# Mutations at the interface of a nanobody and an RNA 2',3'-cyclic phosphodiesterase

The target was RNA 2',3'-cyclic phosphodiesterase from Kiritimatiellales.

Target sequence: METIRAFIAVDIGDELRAHLDGLQRRLKKVHADVRWVKPPDMHLTLAFLGALPVEQITPLQVLLDGGLQQIGPFELTAAGTGYYGRRGQPRTIWAGVEDCPPLKALQQRIAELLEAGGIEFDRKPFSPHLTLGRVKGRNHTESLLGKLEKYKAVELGRARITTVELIQSLLKPHGVEYGVLHRVALCTGNA

Starting nanobody, numbered sequentially along the chain: QVQLVESGGGVVQAGGSLRLSCAASGSIEGAILLAWYRQAPGNVRRLVAAIIPKTNKANYEDSVRGRFTISRDNAENTVSLQMNSLKPEDTAIYYCNVLQLNPSKGRIEGSWGQGTQVTVSS

Predicted complex (target, then binder):
Amino acid sequence: METIRAFIAVDIGDELRAHLDGLQRRLKKVHADVRWVKPPDMHLTLAFLGALPVEQITPLQVLLDGGLQQIGPFELTAAGTGYYGRRGQPRTIWAGVEDCPPLKALQQRIAELLEAGGIEFDRKPFSPHLTLGRVKGRNHTESLLGKLEKYKAVELGRARITTVELIQSLLKPHGVEYGVLHRVALCTGNA
Amino acid sequence: QVQLVESGGGVVQAGGSLRLSCAASGSIEGAILLAWYRQAPGNVRRLVAAIIPKTNKANYEDSVRGRFTISRDNAENTVSLQMNSLKPEDTAIYYCNVLQLNPSKGRIEGSWGQGTQVTVSS
Repeated sequence: METIRAFIAVDIGDELRAHLDGLQRRLKKVHADVRWVKPPDMHLTLAFLGALPVEQITPLQVLLDGGLQQIGPFELTAAGTGYYGRRGQPRTIWAGVEDCPPLKALQQRIAELLEAGGIEFDRKPFSPHLTLGRVKGRNHTESLLGKLEKYKAVELGRARITTVELIQSLLKPHGVEYGVLHRVALCTGNA
Repeated sequence: QVQLVESGGGVVQAGGSLRLSCAASGSIEGAILLAWYRQAPGNVRRLVAAIIPKTNKANYEDSVRGRFTISRDNAENTVSLQMNSLKPEDTAIYYCNVLQLNPSKGRIEGSWGQGTQVTVSS
């Protein structure tokens, strides 16, 4: 069975990417062993599909086109920094997202569409975040954590969310590349 | 949850035509998506055609584009698939699928019919 590695995300736009790029530059001054996410590759994942059978790509595109028709654009605010990993041993550095009911509703709608279409996805509770980098070693980790603490309660930027994307990730010798397989524009819904 | 009953399947010679019909037990006017899938023996169920009621936009699998037409009739609560220029590789069980918002639960739910057999002879 031929598969692709895929996920569904919102496009956070160039303005928020620029703010997060600025944050990354400040964090890079610590010189920790981090592979930083390039700003064009930054995304807010709604659903991880893992190994998606290629015969499910078109049905998924159609489900998204139909199922998102009445969902309009909304704003979200990125705020706070944190990490995933053991205490003092970060593996993933991220920017958080302030409580955003429209984003949660969008994610729930996508999960419902995937279930109705019989498409498998990771069902872990939704915890929205924006990955900034992945830690590769232990150099200057304490300084990195200190810098992250400085921003733990700081607004990092805002985005107007207008697009949901189906994204393929391709493992290459030089890292992961991303290709957008499908875009759904969130319509301007009048009440 | 609406109940769906497909009809119009049968045996036809290559080059012939069939019209599949799917009758819904309730209104399909507010549906999110109306679709036809097919499943050949030993294969997974695959999308053939879909229509988004709000925009009337249709999408087709590449192998049927130009030969098949999906349509709906809101007054009769039916979804149809006109199949022209049929080929042996179109032989499959065809399933109607309707996605709707369940107003009681606020969730999207899918309904499937039992399927109708289409057999295309050489």

All structures and effects on binding were predicted by computation, and none was measured.

## The CDR loops and the target helices

The first step combined N59G in the binder's CDR2 with I108Q in CDR3. N59 lay against target V62, while I108 rested on target R109 and L113 and made a backbone hydrogen bond to E112. The pair left a much weaker predicted binder than the starting design, with no reliable placement on the target. Removing one side chain and making the other polar may both have cost packing.

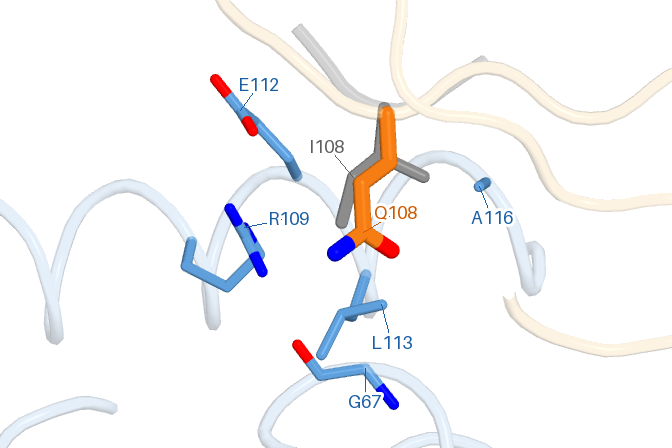
I108Q near target R109, E112, L113 and A116, with the variant laid onto the earlier design's position (old side chain gray, new one orange, target residues blue). Dashes in these pictures mark polar contacts in a single prediction; the description keeps to bonds found in a majority of the models.

I52T and K54Q both altered CDR2, where I52 covered target D65 and G66 and K54 grazed target Q70. With these mutations, engagement was predicted to be impaired, and the binding mode became uncertain. Threonine keeps the branching of isoleucine but offers less nonpolar surface, a possible cause that could not be separated from K54Q.

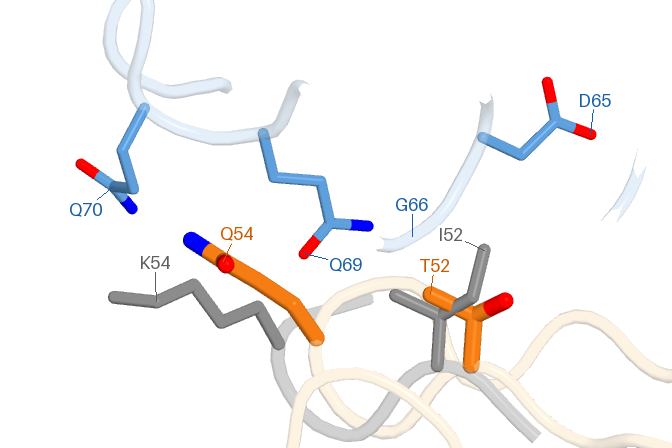
I52T and K54Q beside target D65, G66, Q69 and Q70.

The next step paired I32T in CDR1 with I52P, replacing two isoleucines that both touched target G66. The mutant looked like a large setback in predicted binding and had no dependable orientation. Glycine leaves a helix surface open to close packing, which a polar threonine and a backbone-constraining proline may have been unable to supply.

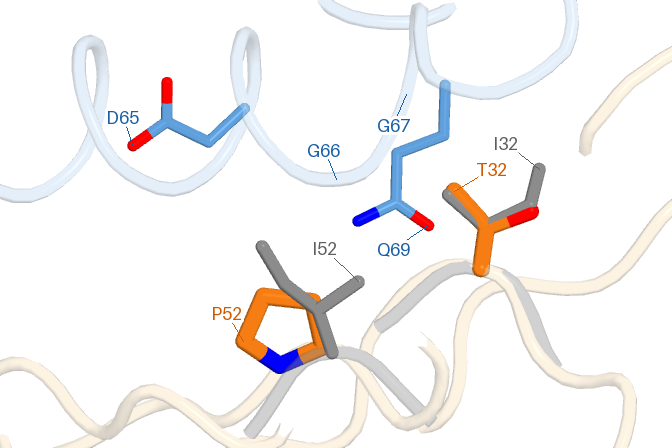
I32T and I52P with target D65, G66, G67 and Q69.

L33K changed a CDR1 leucine seated on target V62 and L63, and G110T changed a CDR3 glycine with no persistent target contact. When both were introduced, the modelled complex was far weaker, and its geometry was unresolved. Lysine was the likelier cause, since burying a charge against two hydrocarbon side chains is costly.

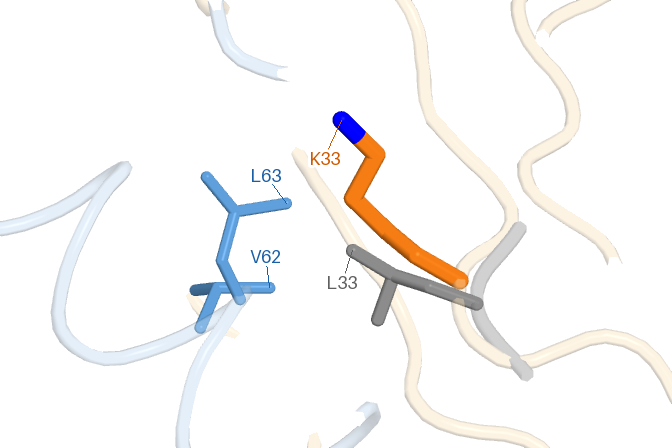
L33K facing target V62 and L63.

I52N was then tried alone, at the binder position over target D65 and G66. This binder was predicted to fall far short of the starting design, which was still the best design so far, and could not be placed with confidence. Asparagine is nearly as large as isoleucine, so the loss probably reflected its polarity or shape.

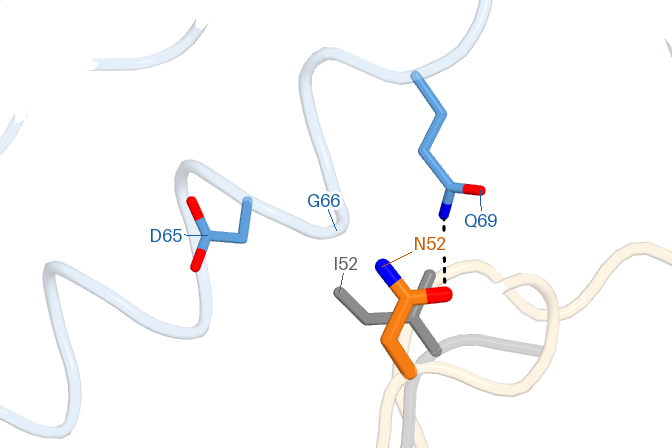
I52N next to target D65, G66 and Q69.

## CDR3 and the neighboring CDR1 and CDR2 positions

G106N and G110T replaced two CDR3 glycines, the first brushing target E112 and the second lacking a stable contact. They left a stronger predicted binder, which became the best design so far. N106 still only brushed E112, T110 lightly met target A116, and binder R107 stopped packing against E112. These contacts did not explain the gain, although replacing glycines may have stiffened the loop.

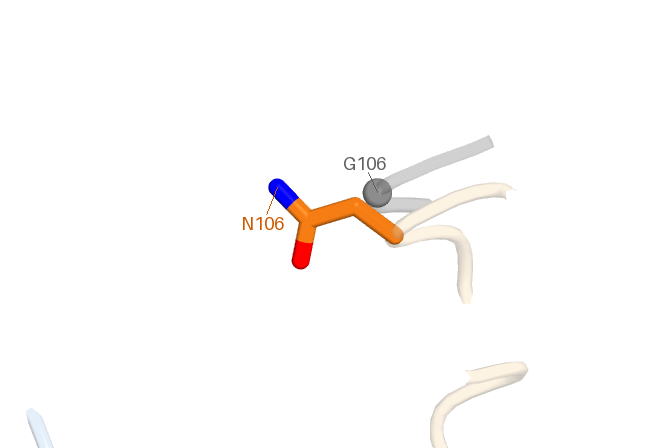
G106N, with no target residue close enough to be drawn.

On this background, I32L and L33R changed adjacent CDR1 residues that lay on target G66 and V62, respectively. Engagement was predicted to be severely impaired, and no credible arrangement of the complex emerged. Like lysine earlier, arginine brought a charge to a nonpolar patch, though I32L may also have contributed.

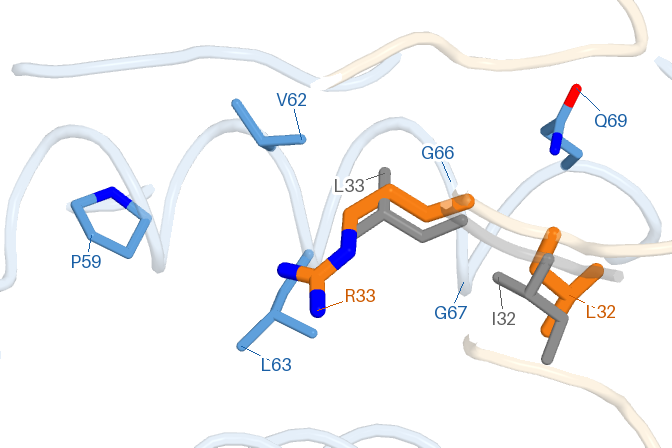
I32L and L33R near target V62, L63, G66 and G67.

L99F exchanged a CDR3 leucine that rested on target A116. The mutant looked like a large improvement in predicted binding and was carried forward. F99 reached target L63 and G117 as well as A116. Elsewhere, binder L33 gained contact with target L63, I52 with Q69 and I108 with A116, while framework R46 left target E55. The flat ring probably fitted over the small alanine and glycine, bridging the two helical stretches of the site.

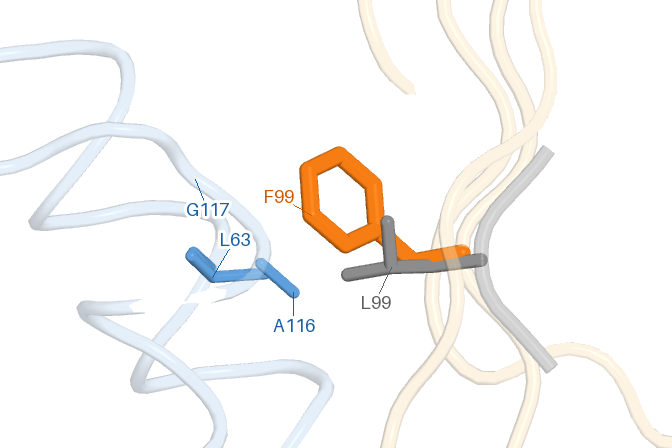
L99F with target L63, A116 and G117.

F99T replaced that ring, and the accompanying I108L altered the binder's contact with target E112, L113 and A116. When both were introduced, the predicted complex was much weaker. The binder shifted, T99 held no lasting contact, and L108 lay on target R109, E112 and L113. Binder I52 also lost target Q69. Threonine was probably too short to span the gap, although the share due to I108L was unknown.

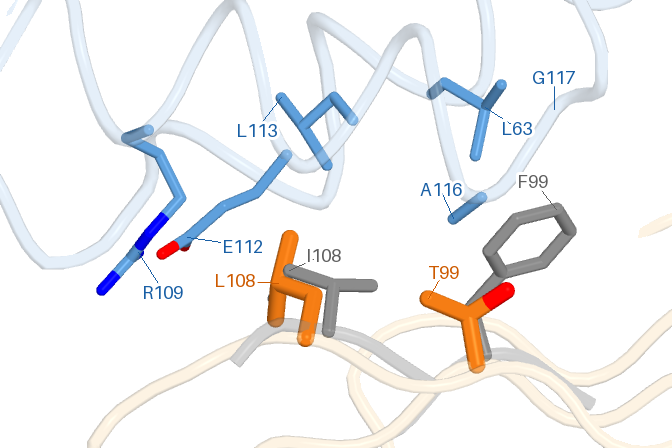
F99T and I108L among target L63, R109, E112, L113, A116 and G117.

I52R and T110L followed, with binder I52 now lying along target D65, G66 and Q69, and T110 just reaching target A116. The variant was predicted to perform far below the best design so far and had no well-defined position. Arginine might in principle pair with D65, but its long, charged side chain may have fitted poorly so close to the helix. T110L was not tested separately.

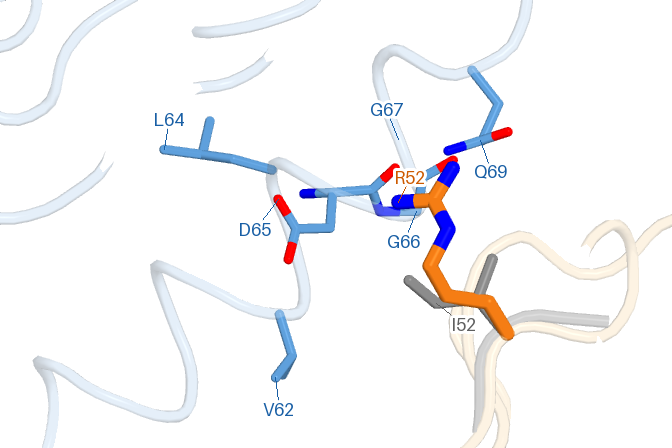
I52R near target V62, D65, G66 and Q69, with the variant laid onto the earlier design's position.

I52N was tried again, now alongside F99, at the same contact with target D65, G66 and Q69. It left a far weaker predicted binder. N52 formed a hydrogen bond to Q69 but no longer packed on the helix. Binder I108 lost target A116, while R46 returned to target E55. An exposed hydrogen bond, which competes with water, apparently could not replace the nonpolar contact.

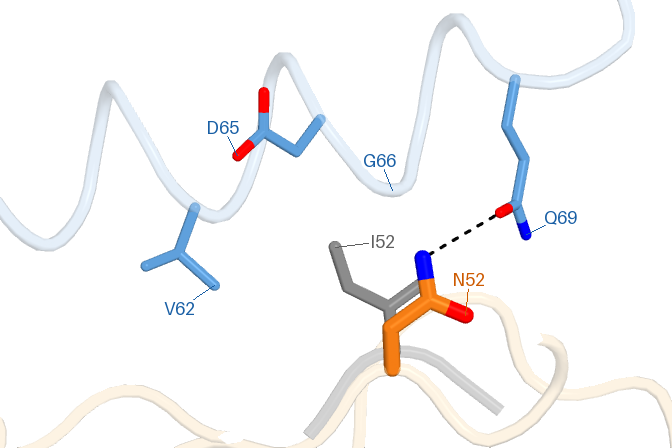
I52N alongside target V62, D65, G66 and Q69.

F99W enlarged the binder's ring over target L63, A116 and G117. With tryptophan there, engagement was predicted to be greatly impaired. W99 kept those partners and added target L113, and binder R46 formed a salt bridge with target E55. However, binder L33 lost target L63, L47 lost T58 and I52 lost Q69. The larger ring may have propped the surfaces apart, gaining local contact at the expense of its neighbors.

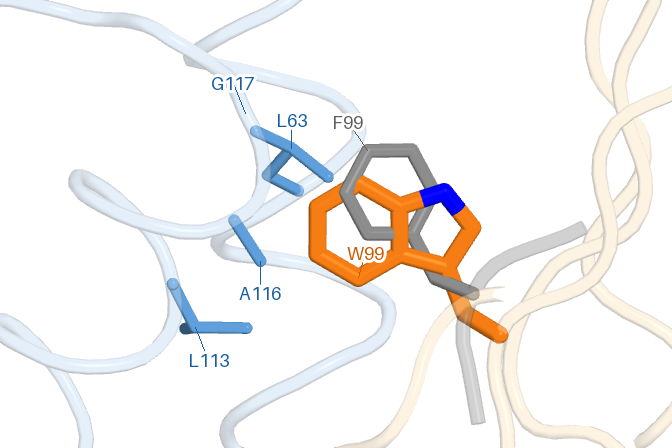
F99W against target L63, L113, A116 and G117.

## The flanking contacts

I32V shortened the CDR1 residue then resting on target G67, and I108M changed the CDR3 residue on target E112, L113 and A116. The mutant looked like a major decline in predicted binding, with no trustworthy bound structure. Both replacements were nonpolar, which suggested that reach or shape mattered at one or both positions.

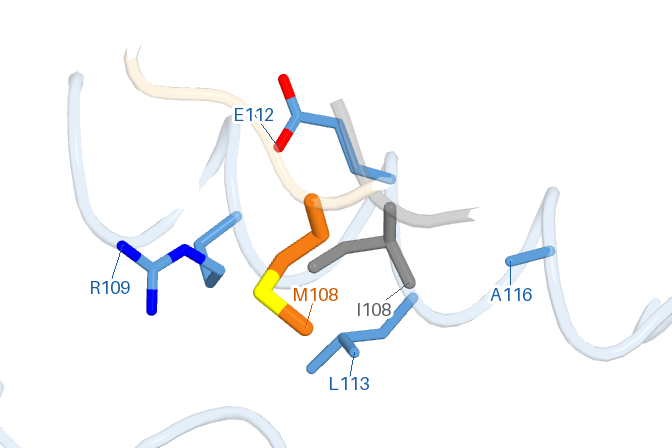
I108M beside target R109, E112, L113 and A116.

I52L and N59L placed two leucines in CDR2, where I52 met target D65, G66 and Q69 and N59 met target V62. When they were introduced, the computed complex was much weaker and its orientation unclear. Added hydrophobicity was evidently not enough. Leucine branches farther from the backbone than isoleucine and may have fitted poorly at 52, or the loss of the N59 amide may have mattered.

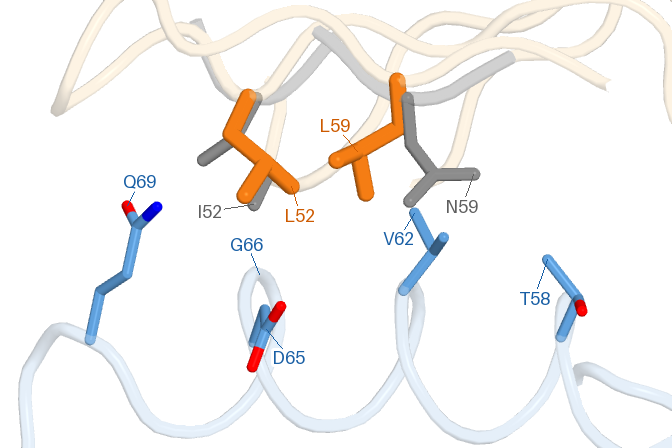
I52L and N59L near target T58, V62, D65, G66 and Q69.

F99N and I108T changed the CDR3 residues that together covered target L63, E112, L113, A116 and G117. This binder was predicted to trail the best design so far by a wide margin and found no convincing placement. Two smaller, polar side chains probably left the largely nonpolar patch poorly covered.

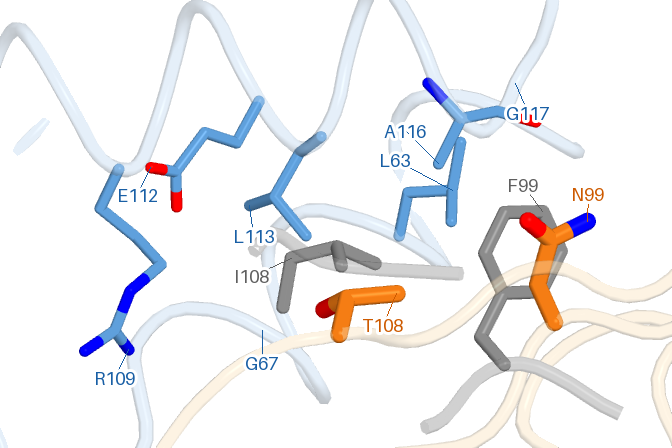
F99N and I108T with target L63, E112, L113, A116 and G117.

T110H altered the CDR3 threonine that skimmed target A116. It left a much weaker predicted binder. H110 only grazed target A116 and G117. Binder K57 gained a salt bridge to target D65 and R46 touched E55, but binder I52 lost target Q69 and I108 lost L113. The bulkier ring may have nudged the binder away from its closest fit.

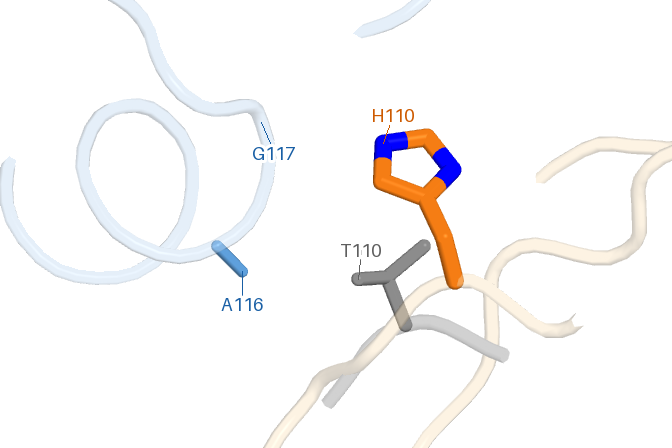
T110H beside target A116 and G117.

I32L was next tested alone, replacing the CDR1 isoleucine that lay on target G67. Engagement was predicted to be sharply impaired. L32 made only glancing contact with target G66, G67 and Q69, and binder I108 lost target A116. Because the two residues are isomers, the result pointed to shape, with isoleucine apparently sitting more closely on the glycines.

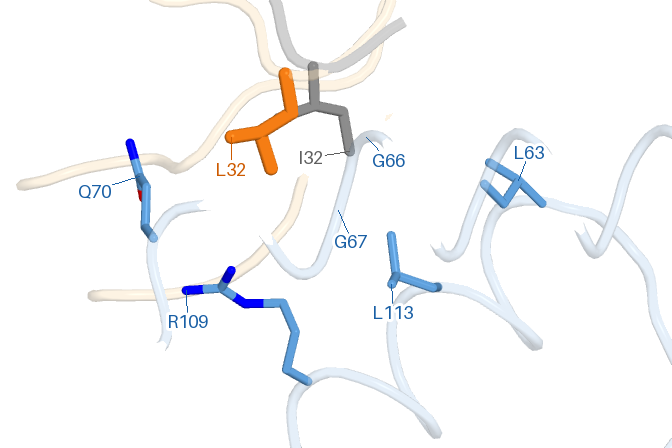
I32L near target L63, G66, G67 and Q70.

L33V shortened the CDR1 residue on target V62 and L63. It came with K54S, which removed a CDR2 lysine that lay against target Q69 and hydrogen-bonded to its backbone. The mutant looked like an improvement in predicted binding and was retained. V33 kept both partners, S54 only brushed Q69, and binder I52 traded target Q69 for V62. The smaller valine may have let the helix settle closer, but neither mutation could be credited alone.

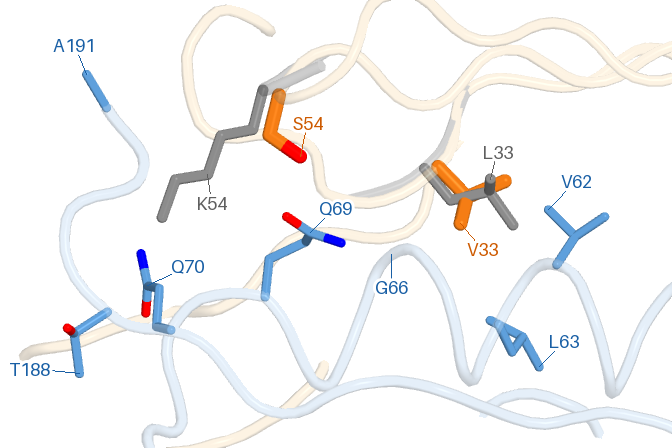
L33V and K54S with target V62, L63, G66, Q69 and Q70.

## The complex as a whole

The best design overall carried L33V, K54S, L99F, G106N and G110T. It was predicted to bind far better than the starting nanobody, and its interface was modelled with confidence.

Final sequence: QVQLVESGGGVVQAGGSLRLSCAASGSIEGAIVLAWYRQAPGNVRRLVAAIIPSTNKANYEDSVRGRFTISRDNAENTVSLQMNSLKPEDTAIYYCNVFQLNPSKNRIETSWGQGTQVTVSS

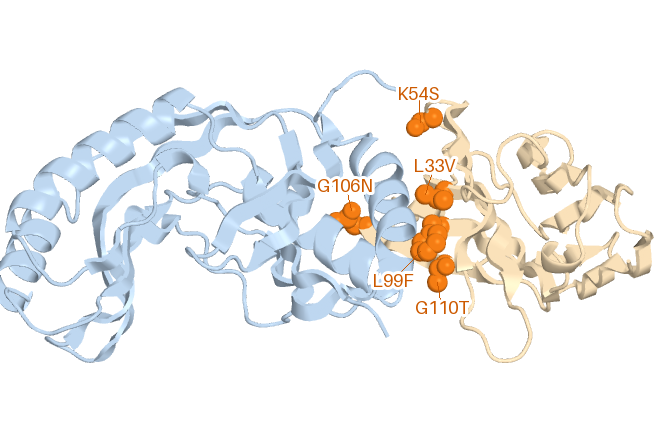
The whole final complex, with the target pale blue, the binder pale orange and the side chains that differ from the start shown as orange spheres.

The predictions favored closely fitted nonpolar side chains on two helical stretches of the target. Binder position 99 was best filled by phenylalanine, spanning target L63, A116 and G117, where leucine reached less and tryptophan seemed too large. Isoleucine was preferred at binder position 32, over target G66 and G67, and at 52, over V62, D65 and G66. Binder I108 covered target R109, E112, L113 and A116, and every variant replacing it fared worse, though each carried a second mutation. Position 33 suited an aliphatic residue, valine in the best design, against target V62 and L63. Binder A50 and N59 also met target V62, while framework V44 and L47 extended the interface to target E55, T58 and P59.

The predictions disfavored charge at binder position 33, small polar residues at 52 and 99, leucine at 32 and histidine at 110. New salt bridges or hydrogen bonds did not rescue variants that lost packing on the helices.